Side-chain edits in a minibinder against a Streptomycetaceae acyl carrier protein

Target, the acyl carrier protein: MSTVDETQHTWSSDDPVIVRATAIVAQTLGRDAESLRPESVLADGPGADEEGLANVASLLEMELDIDGLYEDAGDWETVGDILDSVHDQTA

Starting binder, 85 residues: SRSEYLAELAERIAEEFGEGEMDEESLEALKEVLIEVKRELGASNEEFNRFAKEVLRRLGEKFPEAWDRLKGFYVYLFFYARANR

Predicted structure:
């Protein structure tokens, strides 16, 4: 069974928080949640400029009742980066 | 402590605004109150975001039908906080 991801994330793609976060990202950026993968590059699609990622961060914080994403948002390059930030704040 | 003070203040603001209706006029007044708190306390962007989210989530519990508007309001405040370093 090949379960090793080259990105080495500490969260499970089946984790309900991760699933919900992915859906929020997809909806906010106007993308299909089923097509998003952790390795998906944010800049490869529409809506992921600085304002769009700030919108993602703020909605994640509000929906998931977490803090601290606003500083991380400037460093996000992939969907997995967003999910790492969410996971770190939910631990 | 400062974090305890902000938590108590958030509760008070949410209780005060929870007495009325969550209409456009109330949201504008709430915006002014939250921004004034940030200015008066010299709160960091992180402190302000946490405080504002506490207020808005408490109001969302009282007014579940307003949740979409309250989320949009937090997006606005989040953006404001990043613009005002």
């Amino acid at each position: 069974m090949s379960t090793v991801d080259e990105t080495q994330h500490t969260w499970s793609s089946d984790d309900p928080v991760i699933v919900r976060a992915t859906a929020i990202v997809a909806q906010t950026l106007g993308r299909d949640a089923e097509s998003l993968r952790p390795e998906s590059v944010l800049a490869d699609g529409p809506g992921a400029d600085e304002e769009g990622l700030a919108n993602v961060a703020s909605l994640l914080e509000m929906e998931l009742d977490i803090d601290g994403l606003y500083e991380d948002a400037g460093d996000w390059e992939t969907v997995g980066d967003i999910l790492d930030s969410v996971h770190d704040q939910t631990a | 402590s400062r974090s305890e003070y902000l938590a108590e203040l958030a509760e008070r603001i949410a209780e005060e605004f929870g007495e009325g209706e969550m209409d456009e006029e109330s949201l504008e007044a709430l915006k002014e109150v939250l921004i004034e708190v940030k200015r008066e306390l010299g709160a960091s962007n992180e402190e302000f975001n946490r405080f504002a989210k506490e207020v808005l989530r408490r109001l969302g519990e009282k007014f579940p039908e307003a949740w979409d508007r309250l989320k949009g309001f937090y997006v606005y405040l989040f953006f404001y906080a990043r613009a005002n370093r």

The site is a mostly helical stretch of the target from Glu50 to Glu71, where Ala54, Ala57, Leu59, Met62 and the loop residue Tyr70 offer nonpolar surface among many acidic side chains. The binder faces it with helices 3 and 4. All structures and effects here are model predictions, plausible but not verified by experiment. Each variant is compared with the reference, the best design so far, and its edits are dropped unless noted.

1. Phenylalanine in place of Asn49, asparagine in place of Tyr74 and glutamine in place of Phe78 are together predicted to be harmful. No reliable binding pose remains. In the reference, the helix 4 rings cover target Ala54, Ala57, Ser58 and Met62, so losing them is a plausible cause, though the edits cannot be separated.

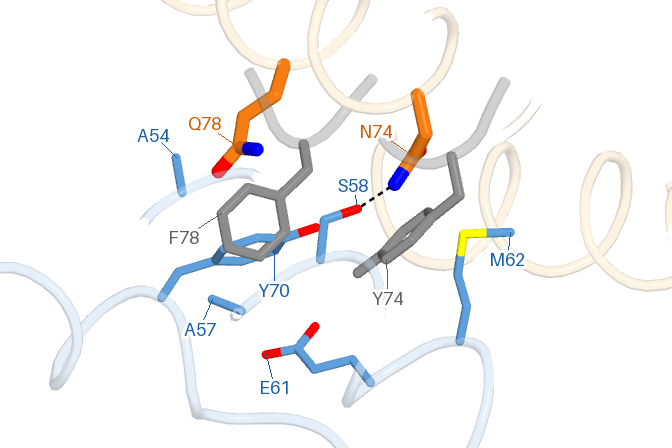
Glutamine in place of Phe78 and asparagine in place of Tyr74, with old side chains gray, new ones orange, and target residues including Ser58, Met62 and Tyr70 blue. These views use one predicted model apiece and draw its polar contacts as dashes; the discussion ignores those that don't recur across predictions.

2. With histidine in place of Lys53, valine in place of Tyr74 and methionine in place of Arg82, predicted binding is reduced. The original residues supply, respectively, a salt bridge to target Asp67, a hydrogen bond to target Glu61 and a salt bridge to target Glu50. The binder's placement becomes uncertain, and any of the edits could be responsible.

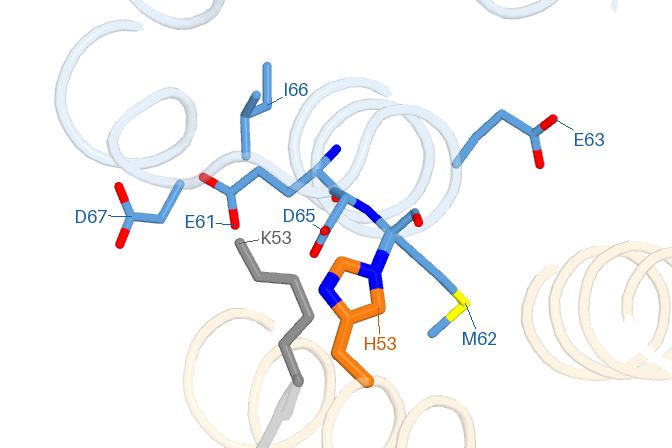
Histidine in place of Lys53, near target Glu61, Met62, Asp65 and Asp67.

3. Aspartate in place of Asn45 is predicted to be harmless. This helix 3 position goes from resting against target Tyr70 to grazing it, with no evident cost or benefit.

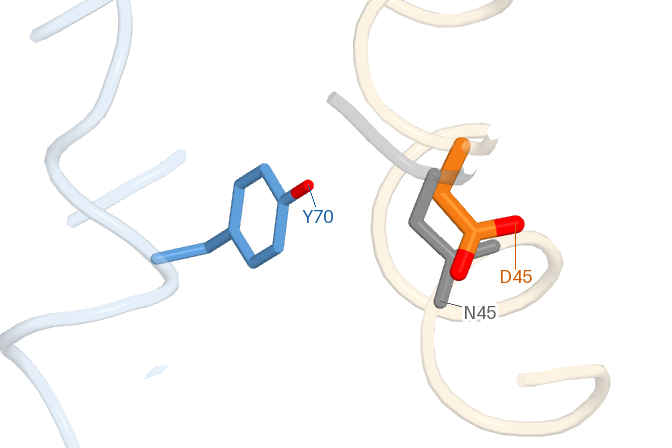
Aspartate in place of Asn45, beside target Tyr70.

4. Proline in place of Phe78 is computed to be unfavorable. The phenyl ring lies against target Ala54, Ala57, Ser58, Glu61 and Tyr70, whereas the variant has no dependable pose. Proline probably gives up that packing and may also distort helix 4.

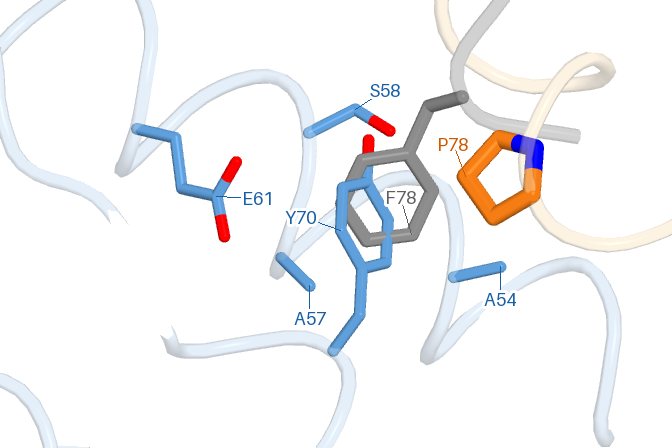
Proline in place of Phe78, with target Ala54, Ala57, Ser58 and Tyr70.

5. Methionine in place of Glu46 reduces predicted binding. This helix 3 glutamate sits near target Glu71, so removing its charge might seem useful, yet the complex becomes poorly defined. The contacts do not explain why.

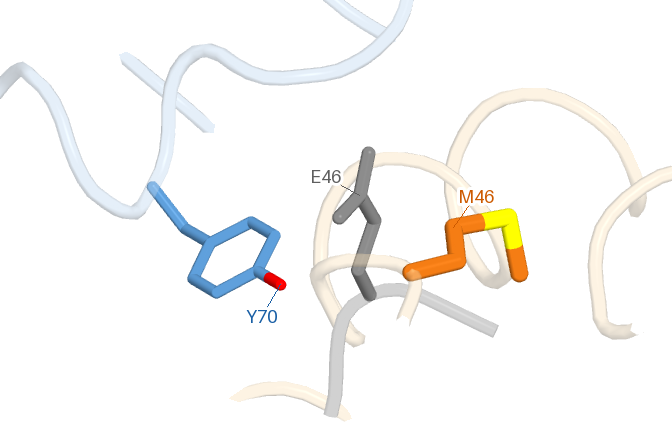
Methionine in place of Glu46, overlaid on the reference pose near target Tyr70.

6. Glutamine in place of Lys71 is predicted to be harmful. From helix 4, the lysine lies along target Leu59 and Met62 and pairs with target Glu63. Glutamine leaves the docking uncertain, so lost packing and lost charge cannot be told apart.

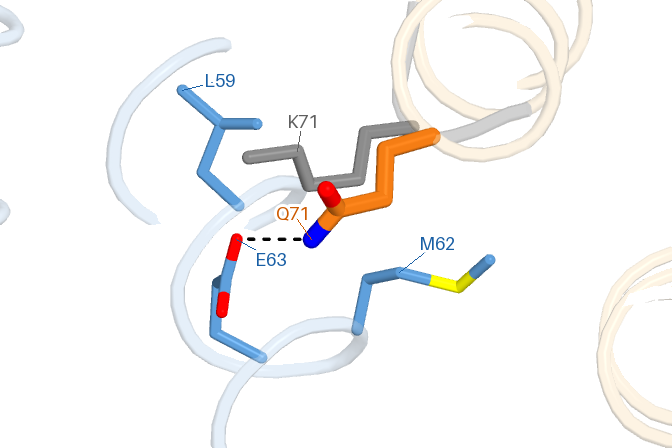
Glutamine in place of Lys71, with target Leu59, Met62 and Glu63.

7. With asparagine in place of Phe79, predicted binding is greatly improved. Ring packing against target Glu51 and Ala54 gives way to a hydrogen bond with target Asn55, and binder Lys53 gains a salt bridge to target Asp65. A small neutral amide seems to suit this polar patch opposite helix 4. This variant becomes the reference.

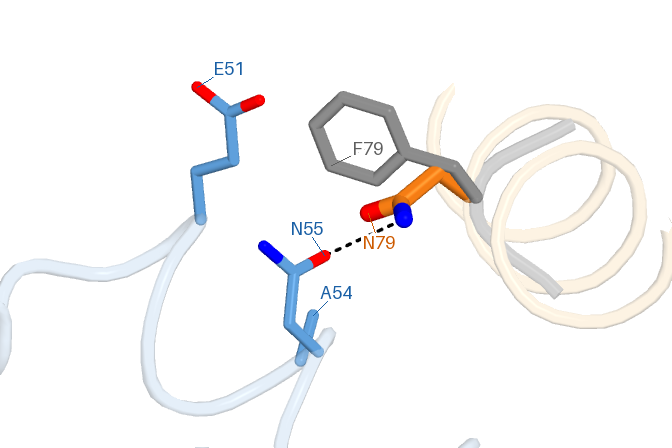
Asparagine in place of Phe79, with target Glu51, Ala54 and Asn55.

8. Leucine in place of Phe78 is computed to be unfavorable. Leucine still meets target Tyr70 but no longer Ala54, Ala57 or Ser58. Among other shifts, binder Arg82 loses its salt bridge to target Glu50. Hydrophobicity alone appears insufficient without the ring's breadth.

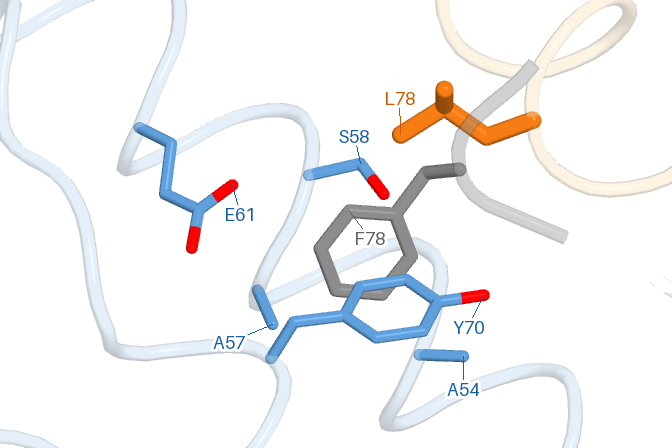
Leucine in place of Phe78, with target Ala54, Ala57, Ser58 and Tyr70.

9. Glutamine in place of Asn45, glutamate in place of Leu70 and glycine in place of Ala81 are predicted to be very harmful. Position 45 loses the hydrogen bond it makes to target Tyr70 in the reference, and binder Arg57 lets go of target Met62. The other edited positions only skim the target, but their edits might destabilize helix 4. No single cause is isolated.

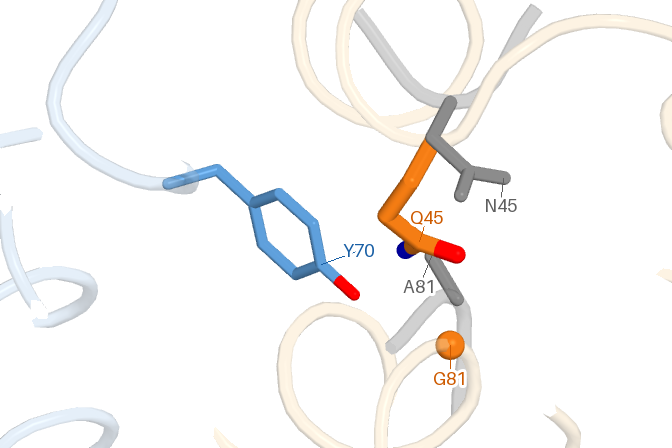
Glutamine in place of Asn45 and glycine in place of Ala81, around target Tyr70.

10. Aspartate in place of Asn79 reduces predicted binding. The hydrogen bond to target Asn55 disappears, and a negative charge now sits near target Glu51. Since the size hardly changes, the neutral, donor-bearing amide is probably what matters.

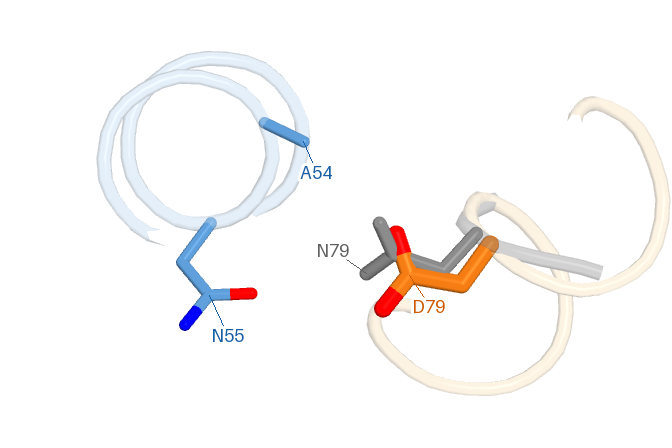
Aspartate in place of Asn79, with target Ala54 and Asn55.

11. Tyrosine in place of Arg85 is computed to be strongly unfavorable. The terminal arginine only brushes target Tyr70, and its replacement finds no lasting partner. Elsewhere, binder Asn45 leaves target Tyr70, and binder Lys53 loses its bridge to target Asp65. Less attraction to an acidic target may contribute, but local contacts do not explain so large an effect.

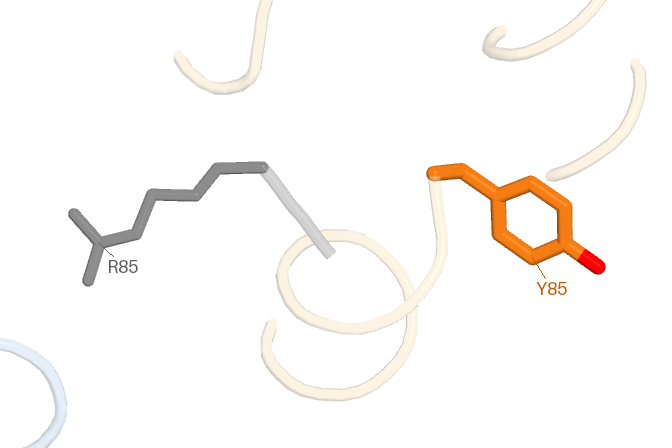
Tyrosine in place of Arg85, with the reference overlaid on the variant's pose and no target residue close enough to draw.

12. With valine in place of Arg50, valine in place of Trp67 and glutamate in place of Arg82, predicted binding is sharply reduced. No convincing pose survives. The edits remove salt bridges to target Asp67 and Glu50 and take a large ring off target Met62. The new glutamate may also repel target Glu50, though each edit's share is unknown.

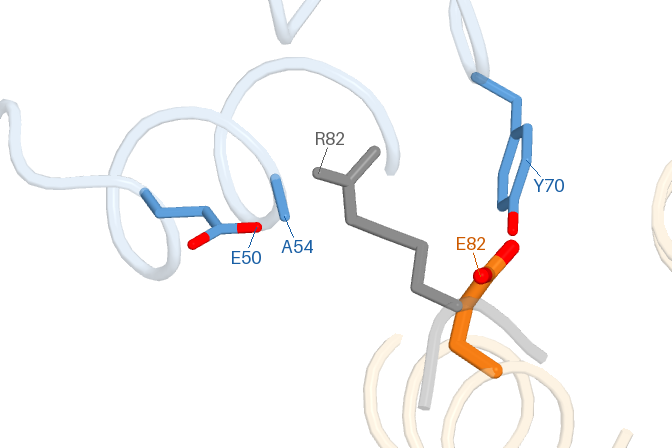
Glutamate in place of Arg82, overlaid on the reference pose with target Glu50, Ala54 and Tyr70.

13. Leucine in place of Asn49 is predicted to be very helpful. Where asparagine hardly reaches target Tyr70 from helix 3, leucine settles against it. Covering that ring likely outweighs the loss of binder Arg50's salt bridge to target Asp67 and binder Arg57's packing against target Met62. The edit is carried forward.

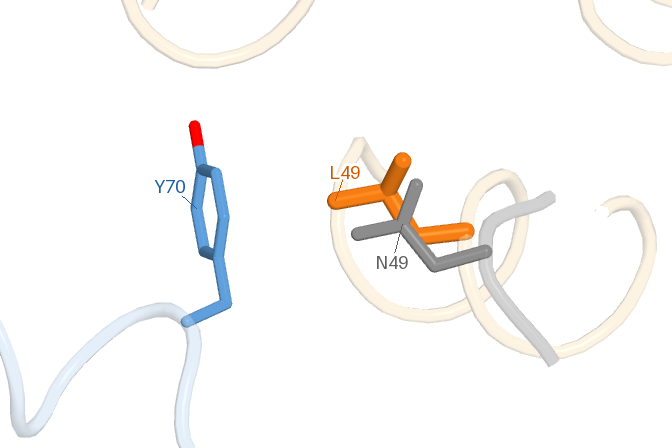
Leucine in place of Asn49, beside target Tyr70.

14. Leucine in place of Val75 is computed to be unfavorable. This helix 4 position trades contact with target Leu59 for Ser58. Hydrogen bonds from binder Asn79 to target Asn55 and from binder Lys53 to the target Ile66 backbone vanish, suggesting that the longer side chain disturbs the fit.

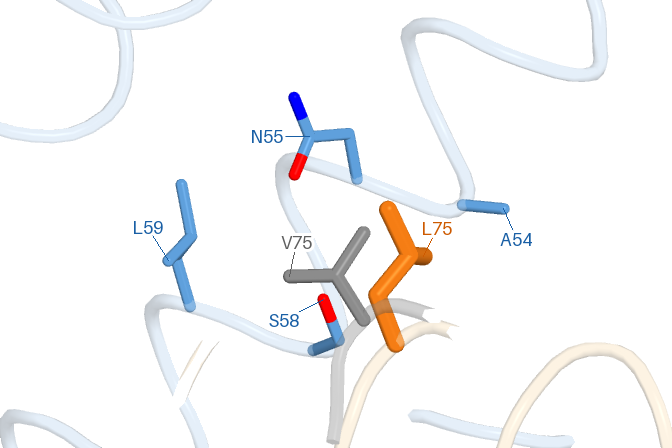
Leucine in place of Val75, with target Asn55, Ser58 and Leu59.

15. With aspartate in place of Asn45, arginine in place of Glu54 and glutamate in place of Lys71, predicted binding is improved. Binder Asp45 keeps the contacts with target Tyr70, while binder Glu71 adds packing against target Leu59 but faces target Glu63 with a like charge. Binder position 54 has no stable contact either way, although arginine might attract the acidic target from a distance. Binder Arg57, Ala81 and Arg82 also gain packing. No edit can be credited alone, and all three enter the reference.

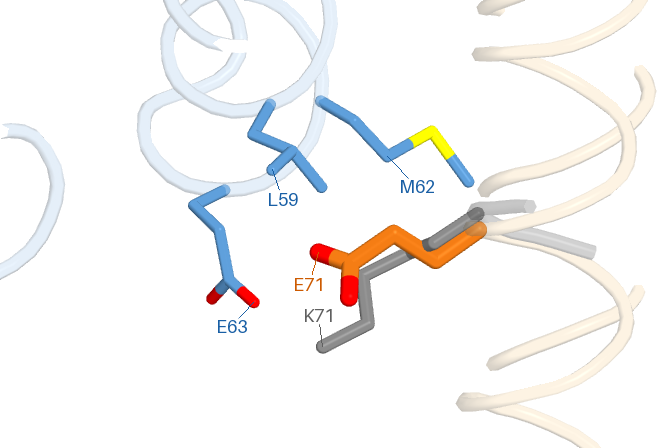
Glutamate in place of Lys71, with target Leu59, Met62 and Glu63.

16. Tryptophan in place of binder Glu71 is predicted to be very harmful. It removes the like-charge pairing with target Glu63 and still touches that residue and Met62, but loses target Leu59. A bulky, rigid ring may fit here less well than a flexible chain.

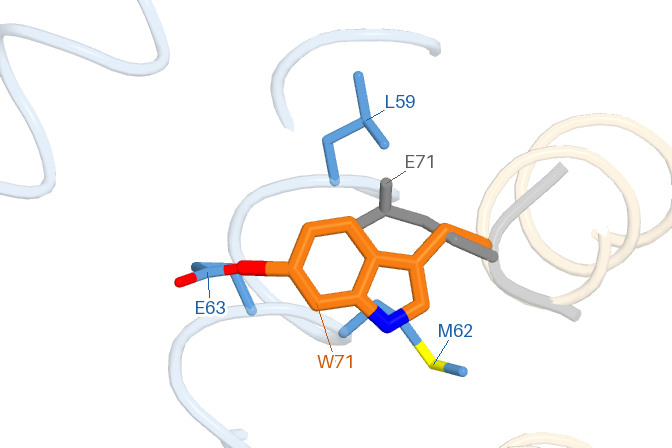
Tryptophan in place of binder Glu71, with target Leu59, Met62 and Glu63.

17. Arginine in place of Lys53 leaves predicted binding essentially unchanged. It preserves the salt bridges to target Asp65 and Asp67 and the hydrogen bond to the target Ile66 backbone, and adds a bridge to target Glu61. Either long cation seems adequate, and the reference keeps lysine.

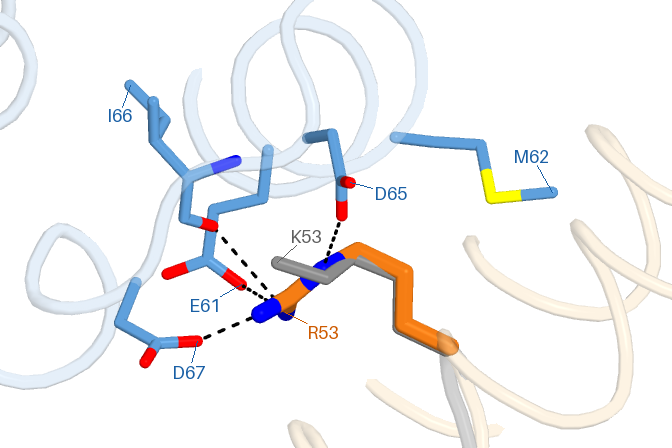
Arginine in place of Lys53, with target Glu61, Asp65, Ile66 and Asp67.

The best design overall is variant 15, with predicted binding greatly improved over the start. It carries Asp45, Leu49, Arg54, Glu71 and Asn79.

Final binder: SRSEYLAELAERIAEEFGEGEMDEESLEALKEVLIEVKRELGASDEEFLRFAKRVLRRLGEKFPEAWDRLEGFYVYLFNYARANR

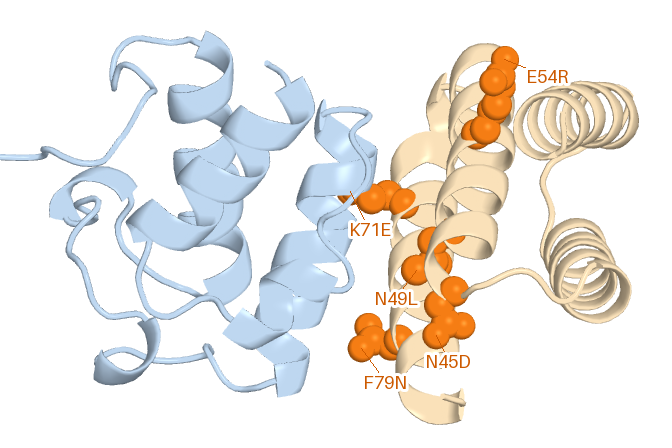
The final complex, with the target pale blue, the binder pale orange and side chains that differ from the start as orange spheres.

The predictions favor a binder that covers the target's nonpolar patches and matches the polar groups around them. The clearest preferences are leucine at binder position 49 against target Tyr70, a broad aromatic ring at 78 over target Ala54, Ala57 and Ser58, a compact valine at 75 against target Leu59, and a neutral amide at 79 for target Asn55. Binder Trp67 and Tyr74 cover target Met62, while long cations at binder 53, 57 and 82 pair with target Asp67, Asp65 and Glu50, though support for these comes mainly from modelled contacts and combined edits.

On the binder, the predictions disfavor proline or leucine at 78, leucine at 75, phenylalanine or aspartate at 79, and glutamine or tryptophan at 71. They also favor keeping binder Glu46 and Arg85 despite their modest contacts. Charge alone is an incomplete guide to this acidic target, since the best predicted design accepts a glutamate beside target Glu63 while packing it against target Leu59 and Met62.